Interviewer: The target is a polyhydroxyalkanoic acid system family protein from Candidatus Accumulibacter: MSDIIIRRQHGKSLAEARASAEHMASELNEEFDLSYHWDGDVMRFKRPGVAGDLSVDDQQVALNIRLGFLLFALKPTIEREIHRFFDENFPS

The starting binder is an antibody Fv: VH: EVQLQQSGPELVKPGASVKISCKASGYTLKGHTMNWVKQSHGKNLEWIGLIYLSNGETRYNQKFKGKATLTVDKSSRTAYMELLSLTSEDSAVYYCARLNVLNIDNDVWGAGTTVTVSS VL: DIQMTQTTSSLSASLGDRVTISCRASQDVFLMLHWYQQKPDGTVNLLIFYISKLRSGVPSRFSGSGSGTDYSLTISNLEQEDIATYFCQQGFDEPATFGGGTKLEIK

In silico complex, binder last:
Amino acid sequence: MSDIIIRRQHGKSLAEARASAEHMASELNEEFDLSYHWDGDVMRFKRPGVAGDLSVDDQQVALNIRLGFLLFALKPTIEREIHRFFDENFPS
Amino acid sequence: EVQLQQSGPELVKPGASVKISCKASGYTLKGHTMNWVKQSHGKNLEWIGLIYLSNGETRYNQKFKGKATLTVDKSSRTAYMELLSLTSEDSAVYYCARLNVLNIDNDVWGAGTTVTVSS
Amino acid sequence: DIQMTQTTSSLSASLGDRVTISCRASQDVFLMLHWYQQKPDGTVNLLIFYISKLRSGVPSRFSGSGSGTDYSLTISNLEQEDIATYFCQQGFDEPATFGGGTKLEIK
Repeated sequence: MSDIIIRRQHGKSLAEARASAEHMASELNEEFDLSYHWDGDVMRFKRPGVAGDLSVDDQQVALNIRLGFLLFALKPTIEREIHRFFDENFPS
Repeated sequence: EVQLQQSGPELVKPGASVKISCKASGYTLKGHTMNWVKQSHGKNLEWIGLIYLSNGETRYNQKFKGKATLTVDKSSRTAYMELLSLTSEDSAVYYCARLNVLNIDNDVWGAGTTVTVSS
Repeated sequence: DIQMTQTTSSLSASLGDRVTISCRASQDVFLMLHWYQQKPDGTVNLLIFYISKLRSGVPSRFSGSGSGTDYSLTISNLEQEDIATYFCQQGFDEPATFGGGTKLEIK
């Protein structure tokens, strides 16, 4: 079950979309200590209490974030920050 | 050092309710939660729920919805758990535990409150 | 609910021994795996959080390891004060859940 879901058509080539995903992941790692790795066409994120994935195909990008239940009171703040990074790397 | 002071043991009759308290020393941070844990027969630990000490927001284990009600008095830094419609299955030791969700290495547990339900 | 399983309910060991206590989660808990010690008098203390990080003041003879669903608590050089019951606990999915505990006794 995901707590934050962002889905967008990206208008890029698949190679460009994956590069943007990698750049966003690097920024998330710097800001939030979220490590990541690719599992086929899906990028997986994690830190204590946060897990997520980002899938990229030739048309769209989808980000799903699960928050540990202890973080739910902070969800609005976390969601705003995630949206900001996503918008910077995948502007619509 | 933070300490949690729990109210004393309770002996109650079936069908009654009981309200136990947990007072925290020290200051309250935004991420502080008071968690409640039931220990049955000196063995099994079950998480009952939590309350955010700063704003009174709660989360409950589904199993304990309707059984337990969590509240907080912010001015006295005291959390409460009320147990309703008591049966012998509610006889247990109940712990409070304060956890900062942003920094869990500072969690601390109270000494426990024994609740005995007997006719 | 995430089930936490400690298959060994009690364990006997000698002073100075190295002891390993196992815990298995029914699914990934995303680093939110913690170990608690409950002394015979009922006192509960956090020992290890986030799988392997020692809480301040916990002796270095305690260590934690694991990933995914399989976790361990290791006590090296067992001391008399380590007589206790040890619980693993996950804090990722609601409800938080505990293992059944492993009681450690000195032979």

Where do they meet?

Designer: At the target's Lys46 to Ala51, two stretches of strand joined by a loop, and Arg66 to Leu74, which runs from a strand into a hydrophobic helix. HC and LC mark the binder's heavy and light chains, each numbered sequentially; residues without a chain label are the target's. Every structure and outcome here is computed, and none is confirmed by experiment.

Interviewer: How would you characterise the effect of LC Phe92→Trp?

Designer: Favourable: predicted binding improves, and this becomes the reference, the design that further replacements build on. This CDR-L3 position keeps its packing against Gly49, Leu67 and Gly68 and its backbone hydrogen bond with Phe69, while adding Val50 and Arg66. The larger ring probably bridges the two target segments more fully.

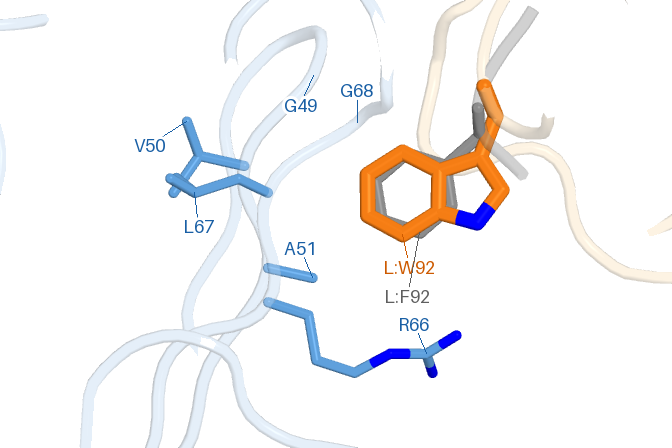
LC Phe92→Trp, old side chain gray and new orange, with target residues including Gly49, Val50 and Arg66 in blue. These views use one predicted model apiece and draw its polar contacts as dashes; the description keeps to bonds found in a majority of the models.

Interviewer: How does LC Leu31→Ile affect the thermodynamic favourability of binding?

Designer: It is essentially unaffected in the prediction, so the reference stays. Both isomers lie against Arg47 and Pro48, suggesting that the branch point matters little here.

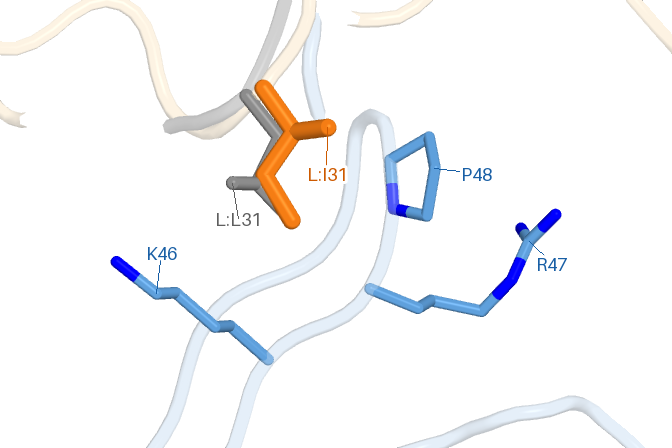
LC Leu31→Ile with target Lys46, Arg47 and Pro48.

Interviewer: Can HC Val101→Thr out-bind the reference?

Designer: No, it is predicted to tie and is not kept. Threonine has nearly valine's shape, which may be why it rests on Leu70 just as valine does, despite its hydroxyl.

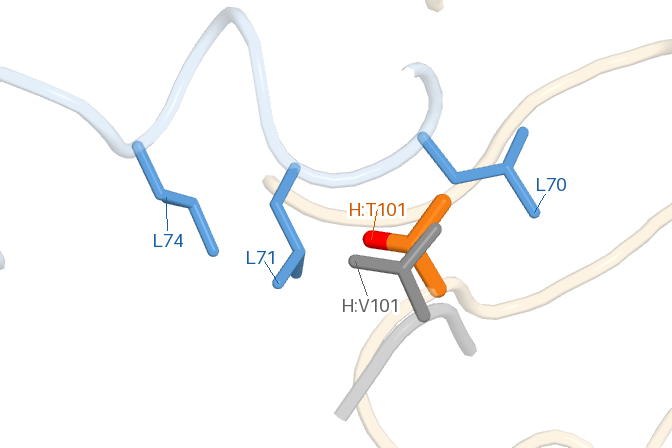
HC Val101→Thr with target Leu70, Leu71 and Leu74.

Interviewer: What is the effect of HC Asn55→Ser + HC Glu57→Ala + HC Asn106→Arg + LC Asp93→Glu?

Designer: Neutral: modelled binding is about the same, and the reference stands. HC positions 55 and 106 have no lasting contact before or after, HC 57 loses a faint touch on Ala73, and LC 93 still only grazes Phe69. Elsewhere, HC Arg59 gains Phe72 while HC Lys30 loses Leu74.

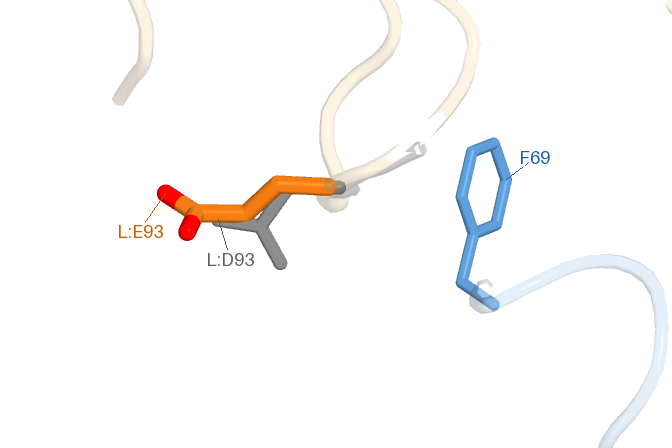
LC Asp93→Glu with target Phe69.

Interviewer: What happens to favourability with LC Phe30→Trp + LC Tyr50→Arg + LC Glu94→Leu + LC Ala96→Pro?

Designer: It is predicted to fall steeply, so the set is dropped. In the reference, LC Phe30 meets Ala51 and Arg66, LC Tyr50 meets Pro48, and the other two sit against Phe69. The variant cannot be placed reliably on the target, so there are no new contacts to explain the loss.

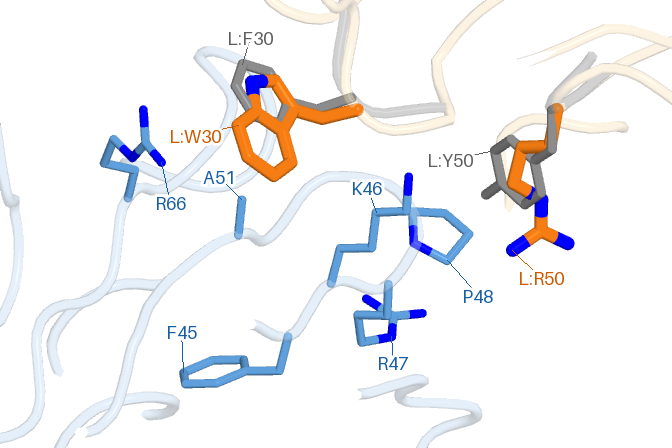
LC Phe30→Trp + LC Tyr50→Arg with target residues including Pro48, Ala51 and Arg66.

Interviewer: Can LC Ala96→Pro alone beat the reference?

Designer: No, its predicted binding falls short, and alanine stays. LC Ala96 nestles against Phe69, where proline might crowd the ring or distort CDR-L3, though no dependable bound structure shows this. The loss is smaller than in the previous round, suggesting the other replacements together added harm there.

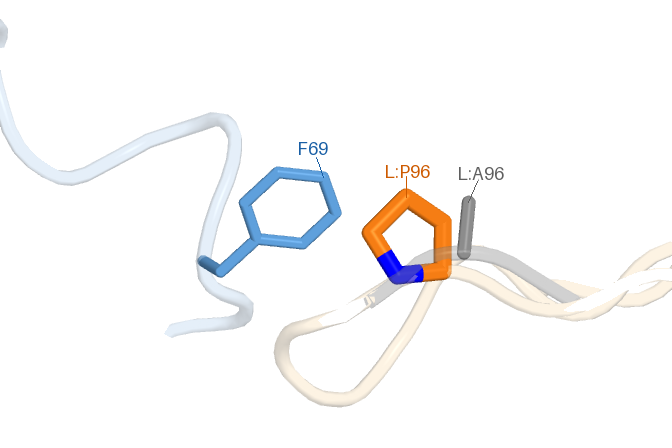
LC Ala96→Pro with target Phe69.

Interviewer: Characterise HC Tyr52→Gly + HC Leu99→Trp + LC Phe30→Trp + LC Glu94→Arg.

Designer: Unfavourable: computed binding suffers, and the reference holds. HC Tyr52 hydrogen-bonds to the Leu70 backbone and leans on Ala73, and glycine removes that side chain. The others add bulk near Leu70, Ala51 and Phe69, respectively. With the new binding geometry uncertain, no single replacement can be blamed.

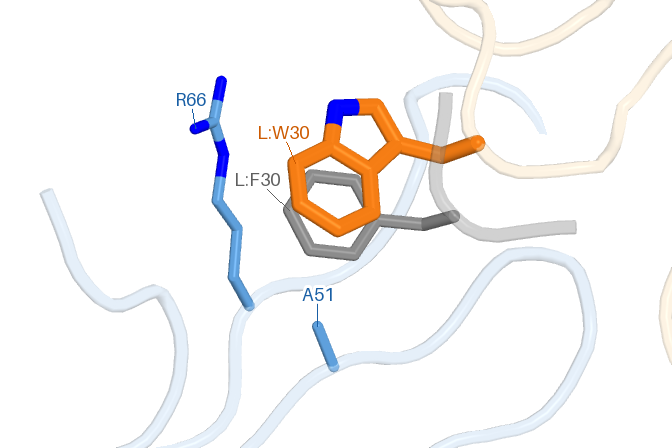
LC Phe30→Trp with target Ala51 and Arg66.

Interviewer: How does favourability respond to HC Leu50→Phe + LC Phe30→Tyr + LC Tyr50→Leu + LC Gly91→Leu?

Designer: It is predicted to stay about level, so none is kept. HC Phe50 settles against Phe69, Leu70 and Phe72, where leucine only brushed the first two, and LC Tyr30 hydrogen-bonds to Arg66. LC positions 50 and 91 keep their contacts. HC Tyr52, HC Glu57 and HC Arg59 all gain Phe72, but HC Lys30 loses Leu74 and LC Leu31 loses Arg47. Extra contacts need not add up to a gain.

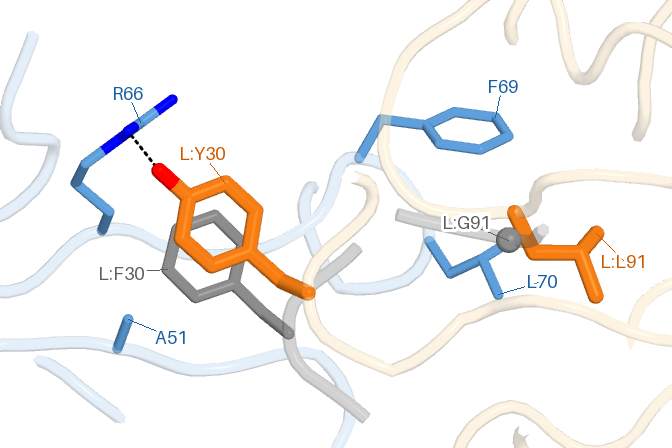
LC Phe30→Tyr + LC Gly91→Leu with target Ala51, Arg66, Phe69 and Leu70.

Interviewer: Can HC Val101→Thr + LC Leu31→Tyr + LC Tyr50→Arg + LC Gly91→Asp out-bind the reference?

Designer: No, it falls short in the prediction and is set aside. No trustworthy complex emerges. HC Val101→Thr was neutral alone, which casts suspicion on the light chain. Tyrosine might crowd Arg47 and Pro48, arginine might repel Arg47, or aspartate might sit poorly beside hydrophobic Phe69 and Leu70.

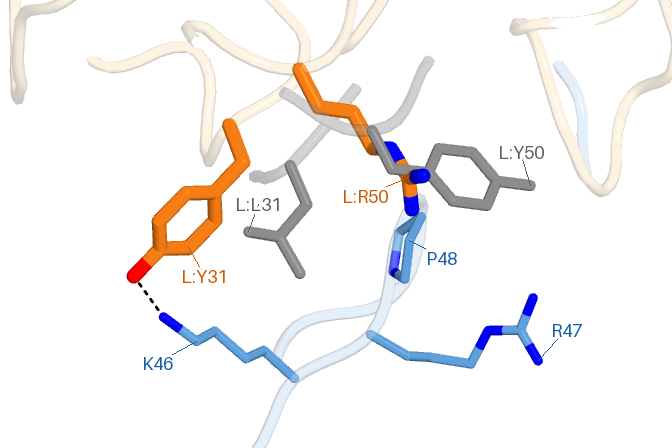
LC Leu31→Tyr + LC Tyr50→Arg with target Lys46, Arg47 and Pro48.

Interviewer: What effect does LC Phe30→Val have?

Designer: A favourable one: predicted binding improves, making this the reference. Phenylalanine lay against Ala51 and Arg66. Valine gives up Arg66 but fits against Lys46, Gly49, Val50 and Ala51, and restores a backbone hydrogen bond with Gly49 seen in the starting design. The compact, branched side chain probably lets CDR-L1 sit closer.

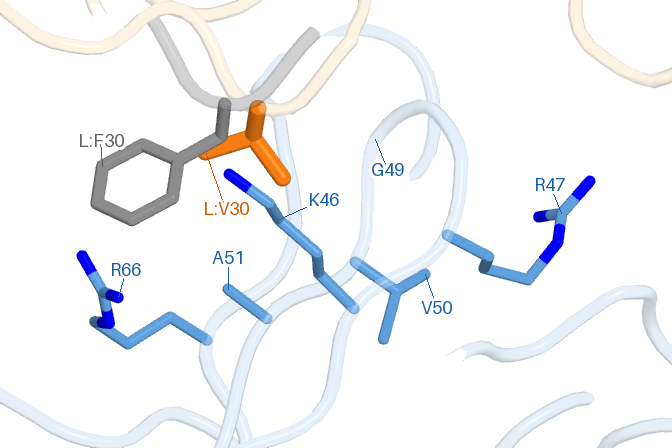
LC Phe30→Val with target residues including Lys46, Gly49, Val50 and Ala51.

Interviewer: And favourability with LC Val30→Ala?

Designer: It is computed to go down, so valine stays. Alanine retains the hydrogen bond with Gly49 but loses valine's packing, and a new contact between HC Tyr52 and Leu74 does not compensate. A methyl group seems too small to fill the space.

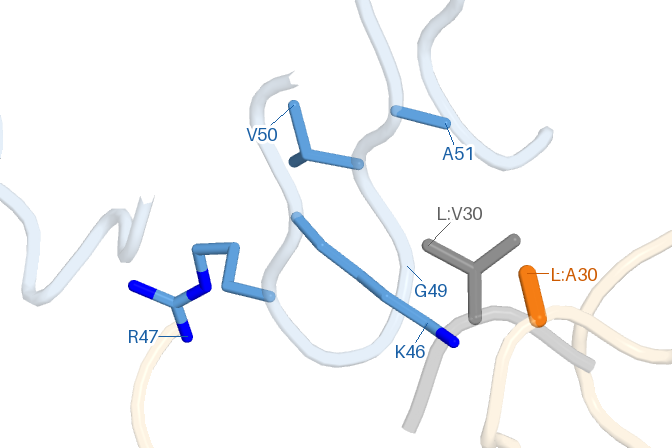
LC Val30→Ala with target residues including Lys46, Gly49, Val50 and Ala51.

Interviewer: Can LC Asp93→Asn outdo the reference?

Designer: No, the prediction is a tie, and aspartate remains. Either residue only skims Phe69, so the charge appears to matter little.

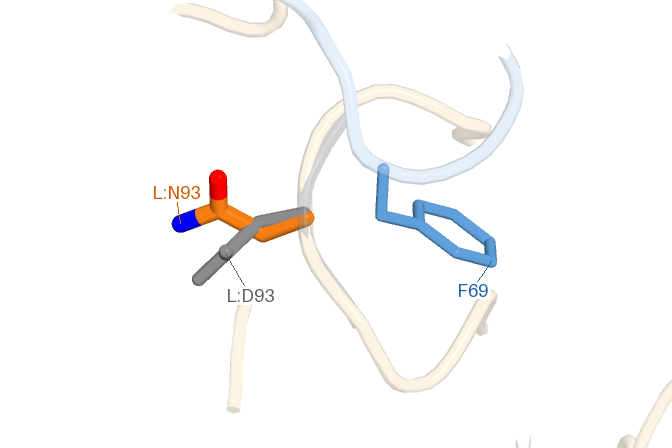
LC Asp93→Asn with target Phe69.

Interviewer: How would you describe HC Gly31→Asn + HC His32→Tyr + HC Leu102→Ile + LC Gly91→Asn?

Designer: Favourable: modelled binding improves, and all four enter the reference. LC Asn91 presses against Leu70, which glycine hardly reached. HC Asn31 now brushes Leu74, HC Ile102 keeps leucine's contact with it, and HC Lys30 loses it. HC position 32 makes no stable contact either way. A closer fit around the helix may be responsible, but no replacement is isolated.

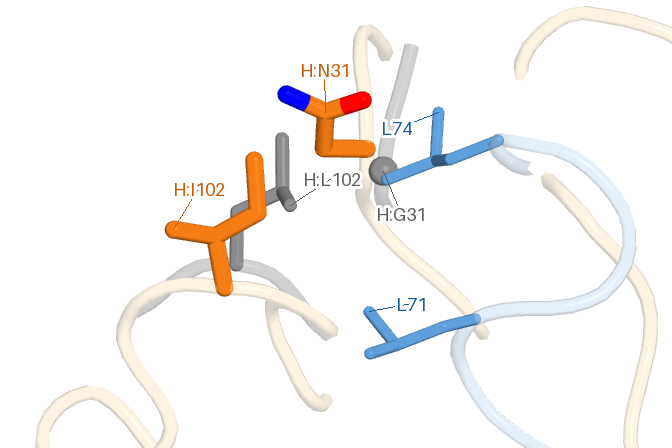
HC Leu102→Ile + HC Gly31→Asn with target Leu71 and Leu74.

Interviewer: How is favourability affected by HC Asn31→Arg + HC Tyr52→Phe + LC Leu31→Ile + LC Trp92→Leu?

Designer: It drops sharply in the prediction, and the reference is unchanged. LC Leu92 keeps Gly49 and the backbone bond with Phe69 and picks up Met1, but loses Arg66, Leu67 and Gly68. HC Phe52 still meets Ala73 but lacks the hydroxyl that bonded to Leu70. LC Ile31 loses Lys46, which leucine had come to reach, and LC Ala96 loses Phe69, while HC 31 still just brushes Leu74. The missing indole and hydroxyl are plausible causes, though their effects are not separated.

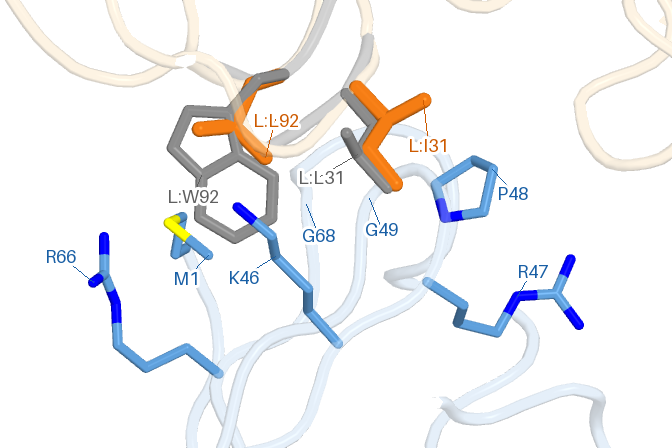
LC Trp92→Leu + LC Leu31→Ile with target residues including Met1, Lys46, Gly49 and Arg66.

Interviewer: Can LC Glu94→Ser out-bind the reference?

Designer: No, it is expected to tie, and is not adopted. Serine still meets Phe69, suggesting that this contact needs no carboxylate. HC Arg59 loses Phe72 at no evident cost.

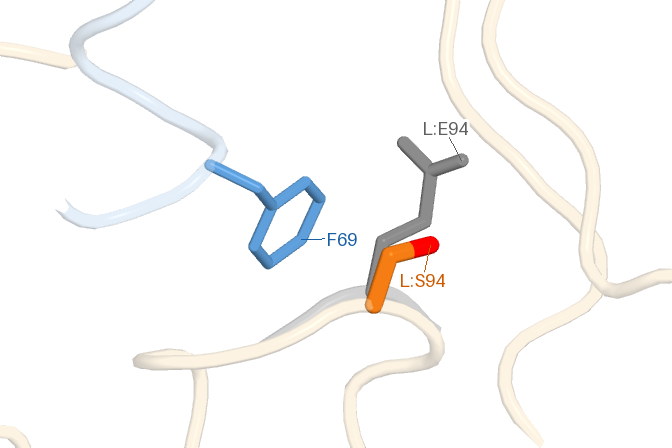
LC Glu94→Ser with target Phe69.

Interviewer: Characterise LC Tyr50→Ile.

Designer: Neutral: predicted binding is about the same, so tyrosine stays. Both residues rest on Pro48, which apparently accepts an aliphatic partner as readily as an aromatic one.

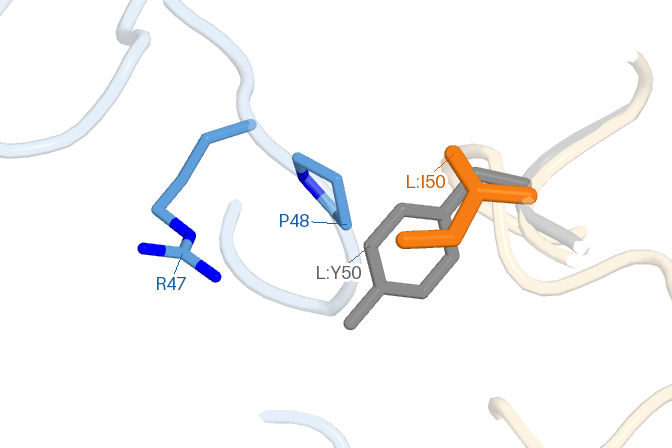
LC Tyr50→Ile with target Arg47 and Pro48.

Interviewer: Which design comes out best overall?

Designer: The one carrying HC Gly31→Asn + HC His32→Tyr + HC Leu102→Ile + LC Phe30→Val + LC Gly91→Asn + LC Phe92→Trp. It is predicted to bind far better than the start, with moderate confidence in the modelled interface. Its sequence is: VH: EVQLQQSGPELVKPGASVKISCKASGYTLKNYTMNWVKQSHGKNLEWIGLIYLSNGETRYNQKFKGKATLTVDKSSRTAYMELLSLTSEDSAVYYCARLNVINIDNDVWGAGTTVTVSS VL: DIQMTQTTSSLSASLGDRVTISCRASQDVVLMLHWYQQKPDGTVNLLIFYISKLRSGVPSRFSGSGSGTDYSLTISNLEQEDIATYFCQQNWDEPATFGGGTKLEIK

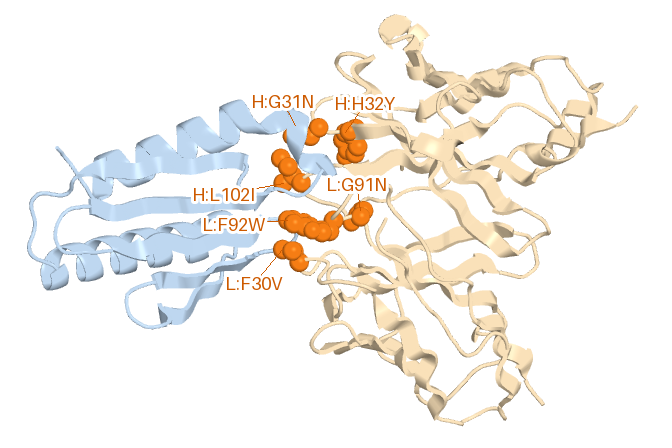
The whole final complex, target pale blue and binder pale orange, with side chains that differ from the start as orange spheres.

Interviewer: What does this target want from a binder?

Designer: The predictions most clearly favour tryptophan at LC 92, spanning Gly49 and Arg66 to Gly68, and valine at LC 30, which does better than either phenylalanine or alanine. Both positions also make backbone hydrogen bonds to the target.

Along the helix, the favoured design offers mostly nonpolar surfaces: HC Trp47 and a small LC Ala96 against Phe69, HC Leu99 and HC Val101 against Leu70, and HC Ile102 against Leu74. HC Tyr52, with its hydrogen bond, and LC Asn91 look worth keeping, though that evidence comes only from combined replacements. LC positions 31, 50, 93 and 94 and HC 101 each tolerate the single replacement tried, without gain.

The predictions argue against proline at LC 96 and, less directly, against combinations that shrink LC 92, remove the HC 52 hydroxyl, or put tryptophan at LC 30 or arginine at LC 50.